Single and paired edits to a nanobody against a bacterial DUF1048 protein

The target was a bacterial DUF1048 domain-containing protein: MSDIEEYGFISKLIGPKKRWRAYKARVQQLPENYRTAVEAVERYMMHFVPTDNDNDASRFEDLADLFEQAAADGTPIREIVGENPVEFVEAFVQNYTEGGYVPARARKRLTDDIERAAG

The starting binder was a nanobody of 122 residues: EVQLVESGGGLVQPGGSLTLSCAASGSVNGFPAMAWYRQAPGKKRELVAGITLTGKTDYMDSVKGRFTISRDNAKNSVYLQMNSLRAEDTAVYYCAAGLSTRVMDENSYKYWGQGTLVTVSS

The predicted pose of the binder on its target:
């Protein structure tokens, strides 16, 4: 079969994994407190169902964009996220995802992790 | 690069209405805060209204009840509905965005538009 068909199939399988690996590499380069905060948000976001593969990847890429810029500007984590991390993350993901069940333990874990990351 | 582009300014009579729009584009989505500022000739620039990503709003006292800030997170856009306009509302209006949820703190805002002129005159 043509290289074009194999390229298309491979691209679909590799694209999301490549974008995820690139995102994780960006997160690893953040200062420790920002990295801890992003990882907590990421963990919470996994409870939501992305509307498609592009939104699955872009929500994390956009999260990295936000925290990279905030770290460069010296914006404290508490000022990015606000008083209610659950409300922040749910507002952040609403355009990438649809419905999802989030257990109370996950909500508490996010809140606790952001408090620790913010210091 | 973050870019903010305002639109909707113009000439309007006292008591009239206008809607300002601002679209943000670039490498950052989901700004924790967006706001409208204004600057009249010979006056200090002032923060008019702010809104968080979660939709919490606040306003300067002189516009409460007349102006409504809103945002559309899907379009990365913020709006200012201005009703019951007065001559003292004449100013260049600026869209601003920031990475802090303190929407009425001028230090929250790092990114600025070029401005759109609103003239309230008979």
């Amino acid at each position: 079969m043509s290289d074009i068909e194999e390229y298309g199939f491979i691209s679909k399988l590799i694209g999301p994994k490549k974008r995820w690996r690139a995102y994780k590499a960006r997160v690893q380069q953040l200062p420790e407190n920002y990295r801890t905060a992003v990882e907590a948000v990421e963990r919470y976001m996994m409870h939501f169902v992305p509307t498609d593969n592009d939104n699955d990847a872009s929500r994390f890429e956009d999260l990295a964009d936000l925290f990279e810029q905030a770290a460069a500007d010296g914006t404290p984590i508490r000022e990015i996220v606000g008083e209610n991390p659950v409300e922040f993350v749910e507002a952040f993901v609403q355009n990438y995802t649809e419905g999802g069940y989030v257990p109370a333990r996950a909500r508490k874990r996010l809140t606790d992790d952001i408090e620790r990351a913010a210091g | 690069e973050v870019q903010l582009v305002e639109s909707g300014g113009g000439l309007v009579q006292p008591g009239g209405s206008l809607t300002l729009s601002c679209a943000a584009s670039g490498s950052v989505n989901g700004f924790p805060a967006m706001a409208w500022y204004r600057q009249a000739p010979g006056k200090k620039r002032e923060l008019v209204a702010g809104i968080t990503l979660t939709g919490k709003t606040d306003y300067m006292d002189s516009v409460k009840g007349r102006f409504t800030i809103s945002r559309d997170n899907a379009k990365n856009s913020v709006y200012l509905q201005m009703n019951s306009l007065r001559a003292e509302d004449t100013a260049v209006y600026y869209c601003a965005a920031g990475l802090s949820t303190r929407v009425m703190d001028e230090n929250s805002y790092k990114y600025w538009g070029q401005g759109t002129l609103v003239t309230v005159s008979s």

The site was mostly helical. Hydrophobic target residues such as L66, I80, F88 and F92 lay among the acidic D62, D73, E79 and E87. The binder's first loop, CDR1, rested on target D62, L66 and I80. CDR2 met target E87, F88, A91 and F92, while CDR3 reached target Q69, A70 and E79. Numbering runs sequentially along each chain, without an antibody scheme. Every structure and binding outcome here was computed rather than measured.

Applied to the starting binder, N29→S was predicted to be detrimental to binding. In CDR1, N29 had rested against target D62, and with the shorter serine the binder could not be placed reliably. The asparagine may have helped seat the loop, but there were no trustworthy new contacts to compare. The starting design stayed.

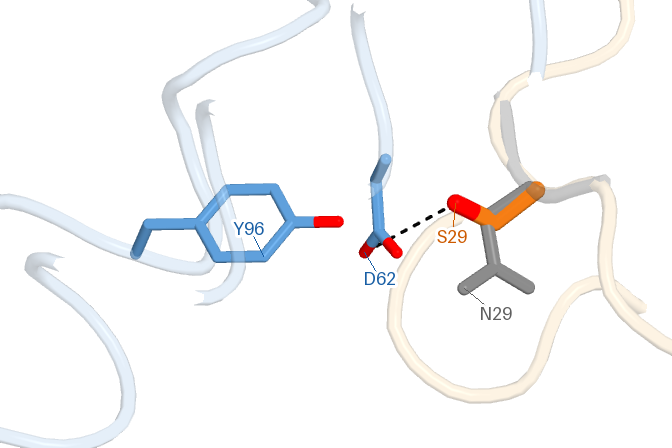
Binder edit N29→S, with the old side chain in gray, the new one in orange, and target D62 and Y96 in blue. Only one of the repeated predictions is pictured each time, with dashes for its possible hydrogen bonds; the text counts only contacts that most of the models share.

For the V28→I design, the predicted strength of binding grew substantially. Valine at this CDR1 position had touched target L66, whereas isoleucine lay against target Q69. Isoleucine keeps valine's branched, hydrophobic shape and adds a carbon, which probably let it fit the helix surface more closely. This became the best design so far.

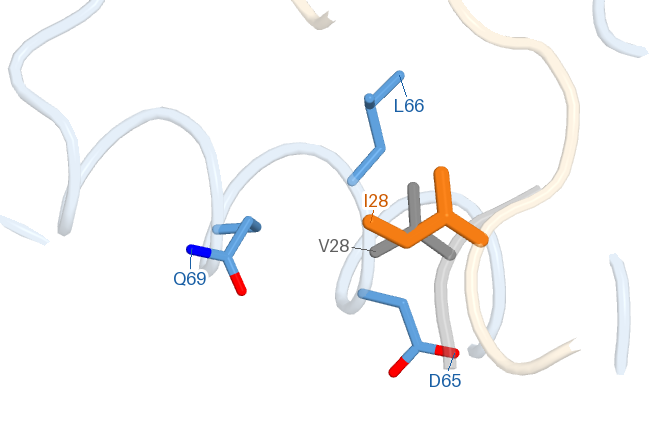
Binder edit V28→I beside target D65, L66 and Q69.

With M104→S + N107→E added, the modelled interaction benefited. Neither CDR3 position held a lasting contact with the target before or after, so the contacts did not explain the gain, and neither edit could be credited alone. Both were carried forward with I28.

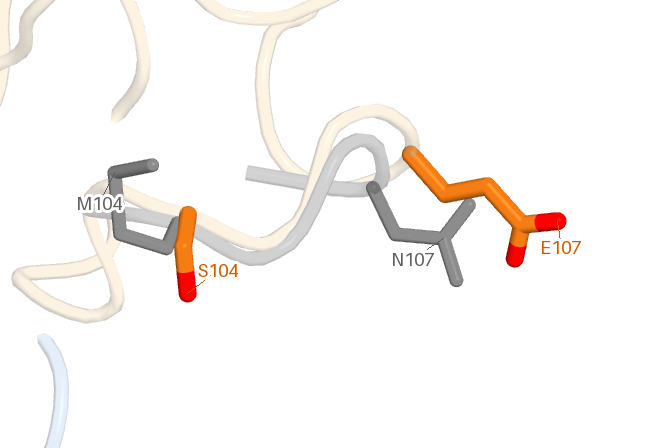
Binder edits M104→S + N107→E, with no target residue near enough to draw.

The model suggested that L99→F had little effect on recognition of the target. Leucine in CDR3 had lain against target Q69 and A70, and the larger ring also reached L66, D73 and T75. Binder K110 gained a salt bridge to target D73 and binder N29 a hydrogen bond to target D62, while binder P32 lost touch with target L66. The broader contact brought no clear advantage, and leucine stayed.

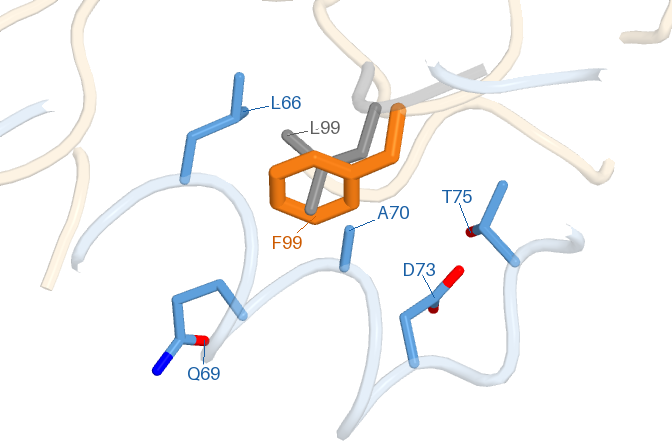
Binder edit L99→F among target L66, Q69, A70, D73 and T75.

When N29→S was made again, predicted binding paralleled that of the best design so far. Serine only grazed target D62, L66, F92 and Y96, where asparagine had sat against D62. The same edit had hurt the starting binder, so the intervening edits may have made the interface less dependent on this residue. N29 was retained.

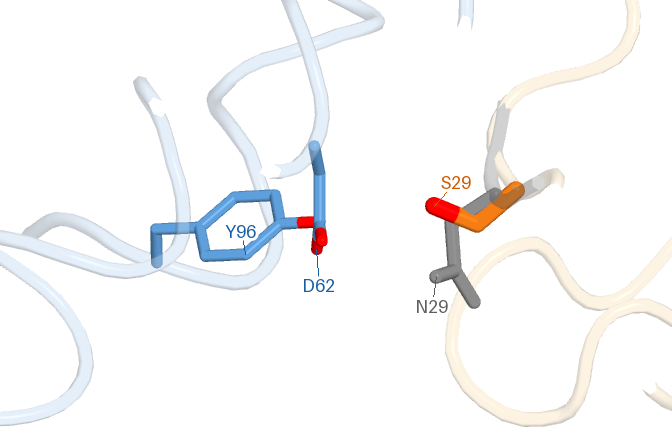
Binder edit N29→S near target D62 and Y96.

In silico, K56→T left affinity about the same. This CDR2 lysine had only brushed target E87, and threonine made no persistent contact. The opposite charges apparently contributed little at such a loose contact, and the edit was not kept.

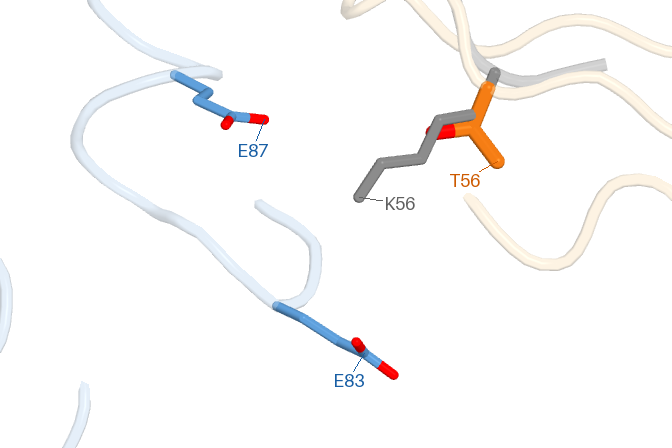
Binder edit K56→T near target E83 and E87.

Applied together, N29→R + E107→S were predicted to be highly detrimental. Arginine merely skimmed target D62 and Y96, giving up asparagine's closer fit against D62, while binder position 107 remained without a stable contact. Binder A74 also parted from target N95, and binder T101 from target G82. The long arginine may have fitted poorly despite its favorable charge, but its effect could not be separated from that of losing the glutamate. Neither edit was kept.

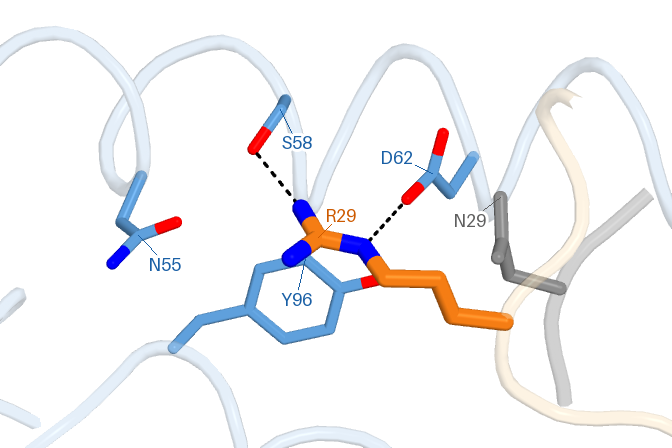
Binder edit N29→R with target N55, S58, D62 and Y96.

For the L99→Y + T101→Q design, the computed strength of binding persisted. Like phenylalanine, tyrosine extended leucine's contacts to target L66, D73 and T75. Further along CDR3, glutamine kept threonine's backbone-to-backbone hydrogen bond with target E79, but traded its other contacts with E79 and G82 for hydrogen bonds to the target backbone at I80 and V81. Preserving both the hydrophobic contact and the backbone pairing may explain the tolerance. The best design so far was unchanged.

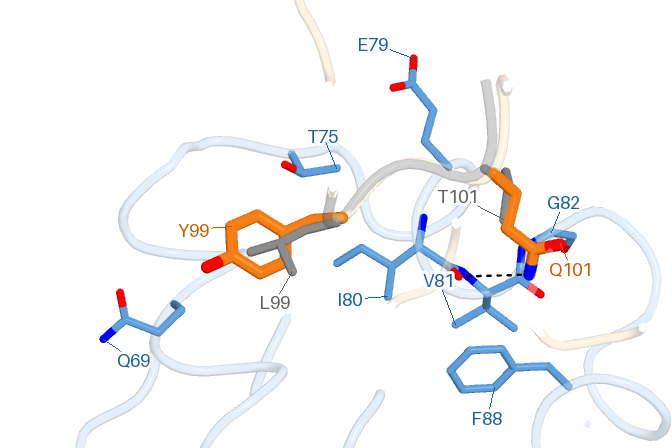
Binder edits L99→Y + T101→Q with target Q69, T75, E79, I80 and V81.

The modelled interaction between the target and the L99→R design suffered badly. Arginine touched target L66 and Q69 but lost leucine's contact with A70. Binder I28 and N29 also came away from target Q69 and D62, respectively, although N29 gained a hydrogen bond to target N95. Since large aromatic rings had been tolerated here, a charge on a partly hydrophobic patch was a likelier problem than size. Leucine stayed.

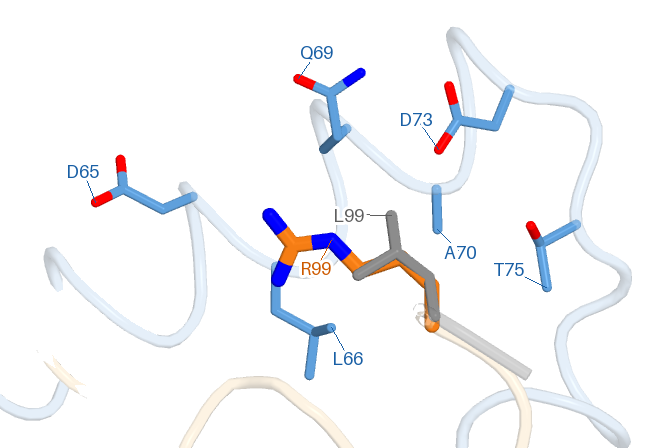
Binder edit L99→R among target L66, Q69, A70 and D73.

The model suggested that T101→P severely hindered recognition. Threonine had hydrogen-bonded to the backbone of target E79 and nestled against E79 and G82, and the proline design had no dependable bound arrangement. Proline lacks a backbone amide hydrogen and restricts loop shape, so it plausibly broke the pairing that glutamine had preserved. It was dropped.

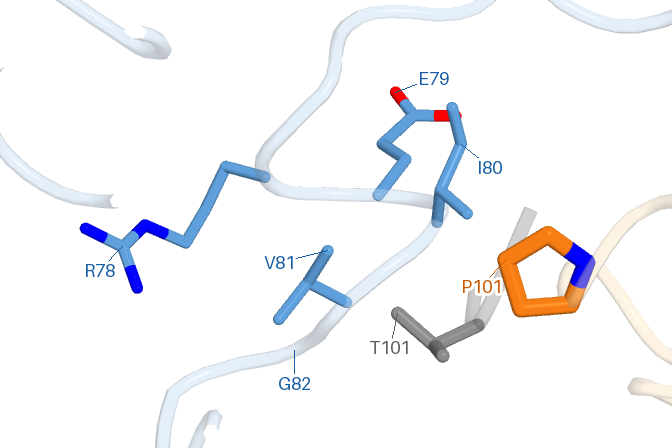
Binder edit T101→P beside target R78, E79, I80, V81 and G82.

The I28→R design's predicted binding fell far below that of the best design so far. Isoleucine had by then been lying against target L66 and Q69. Arginine instead formed a salt bridge with target D54 and a backbone hydrogen bond to target Y96, while binder P32 lost target I80. New polar contacts, including a salt bridge from binder K56 to target E83, apparently could not replace the hydrophobic fit. I28 was retained.

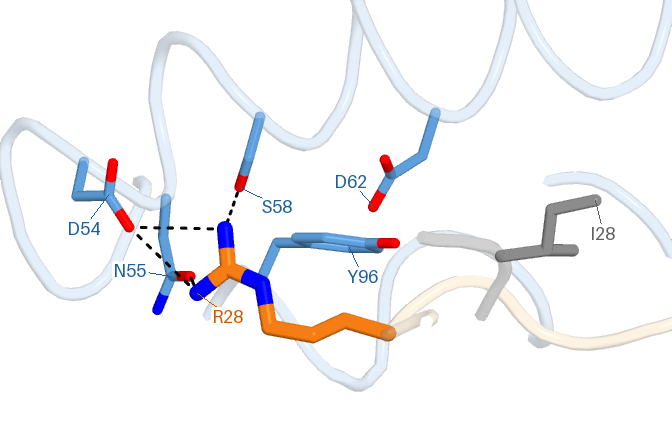
Binder edit I28→R with target D54, D62 and Y96, the old binder overlaid on the new pose.

In silico, R102→K did not appreciably alter affinity. Both side chains at this CDR3 position leaned on target E79 and formed a salt bridge with it, which suggested that arginine's particular head group was unnecessary. The edit was not carried forward.

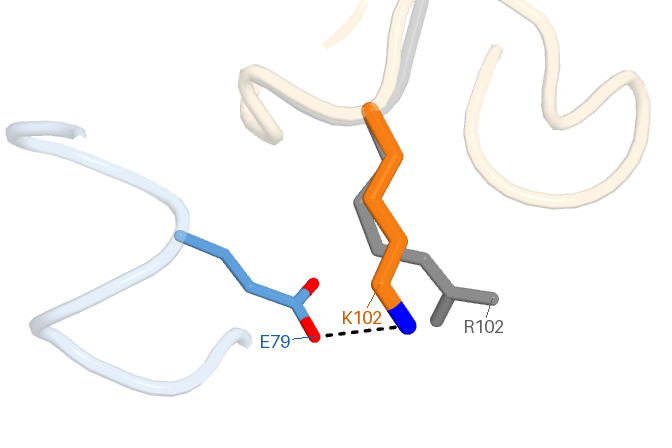
Binder edit R102→K beside target E79.

Applied to this binder, S100→P was predicted to be very damaging. Serine in CDR3 had hydrogen-bonded to target E79, and no convincing complex emerged with proline. Losing the hydroxyl, or constraining the backbone just before binder T101, could have been responsible. Serine stayed.

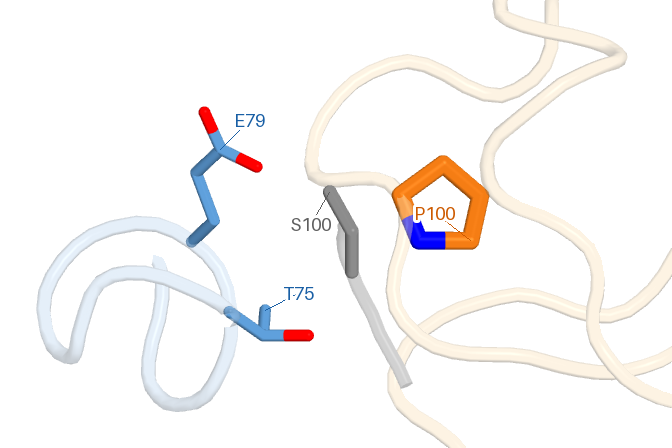
Binder edit S100→P with target T75 and E79, the variant overlaid on the earlier design's pose.

For the R102→I design, the predicted strength of binding grew. Isoleucine still lay against target E79, although the salt bridge was gone. Exposed salt bridges often contribute little because water competes for both charges, and a compact side chain may have settled here more readily than flexible arginine or lysine. This became the best design so far.

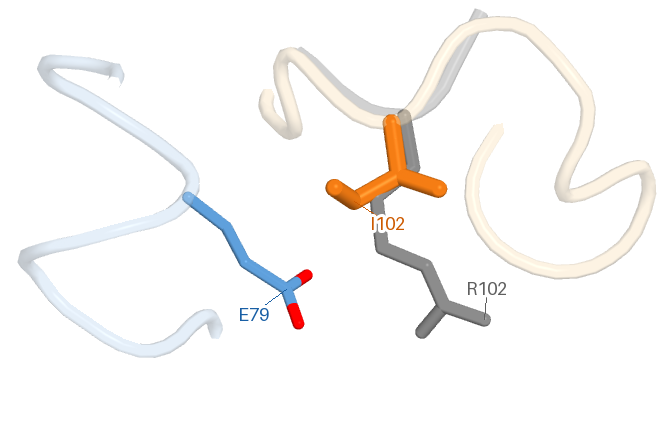
Binder edit R102→I beside target E79.

With K56→L + L99→N, the modelled interaction suffered greatly. Binder K56 had only grazed target E87, whereas binder L99 had covered target Q69 and A70, and the new design could not be positioned with confidence. Earlier designs made polar asparagine at 99 the likelier cause, though the pair did not isolate it. Both edits were dropped.

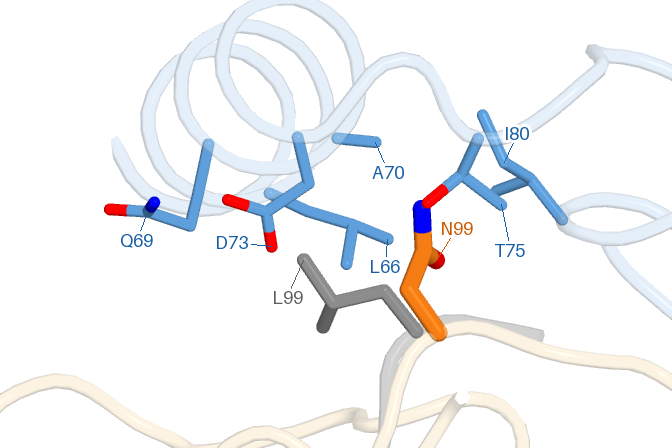
Binder edit L99→N with target L66, Q69, A70 and I80, the variant overlaid on the earlier design's pose.

The model suggested that S100→K + T101→N strongly hindered recognition. Lysine replaced serine's hydrogen bond to target E79 with a salt bridge and touched target T75. Asparagine kept the backbone pairing with target E79 and the contact with G82, but its other hydrogen bond went to the backbone of target V81. Binder I102 lost its contact with target E79. Crowding around that glutamate was a possible cause, though neither edit could be blamed alone, and neither was kept.

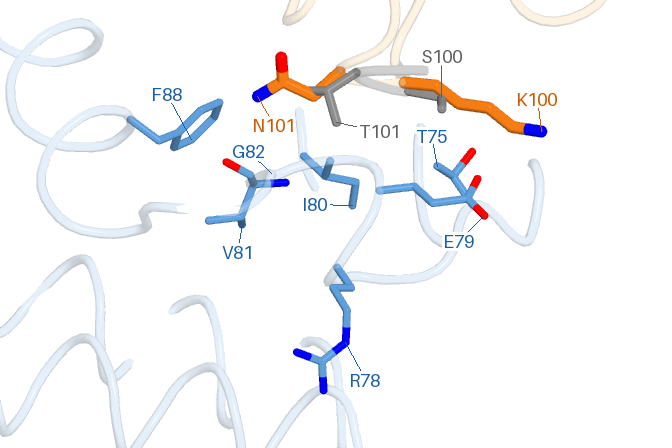
Binder edits S100→K + T101→N with target T75, E79, V81 and G82.

The best design overall carried V28→I + R102→I + M104→S + N107→E. It had a confidently modelled interface and was predicted to bind far better than the start: EVQLVESGGGLVQPGGSLTLSCAASGSINGFPAMAWYRQAPGKKRELVAGITLTGKTDYMDSVKGRFTISRDNAKNSVYLQMNSLRAEDTAVYYCAAGLSTIVSDEESYKYWGQGTLVTVSS

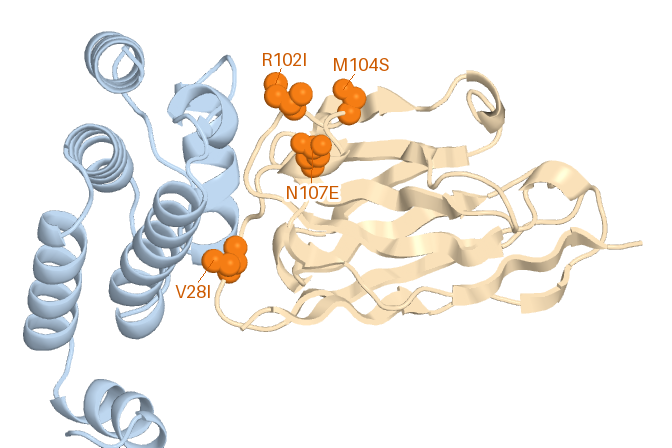
The final complex, with the target in pale blue, the binder in pale orange, and side chains that differ from the start as orange spheres.

Against this target, the predictions favored hydrophobic side chains on the helix bearing L66, Q69 and A70: isoleucine at binder position 28 and leucine at 99, where aromatic rings did about as well. Around target E79, they favored the binder's small, polar S100 and T101, an intact backbone pairing, and isoleucine over a positive charge at 102. Binder S104 and E107 helped as a pair for reasons the contacts did not reveal, and asparagine remained the safest choice at 29. Binder P32, L53, T54 and A74 completed the interface but were never varied. The predictions argued against arginine at binder 28 or 99, proline at 100 or 101, and, less certainly, asparagine at 99. Although the site was acidic, every design that introduced a new positive charge was predicted to bind much worse.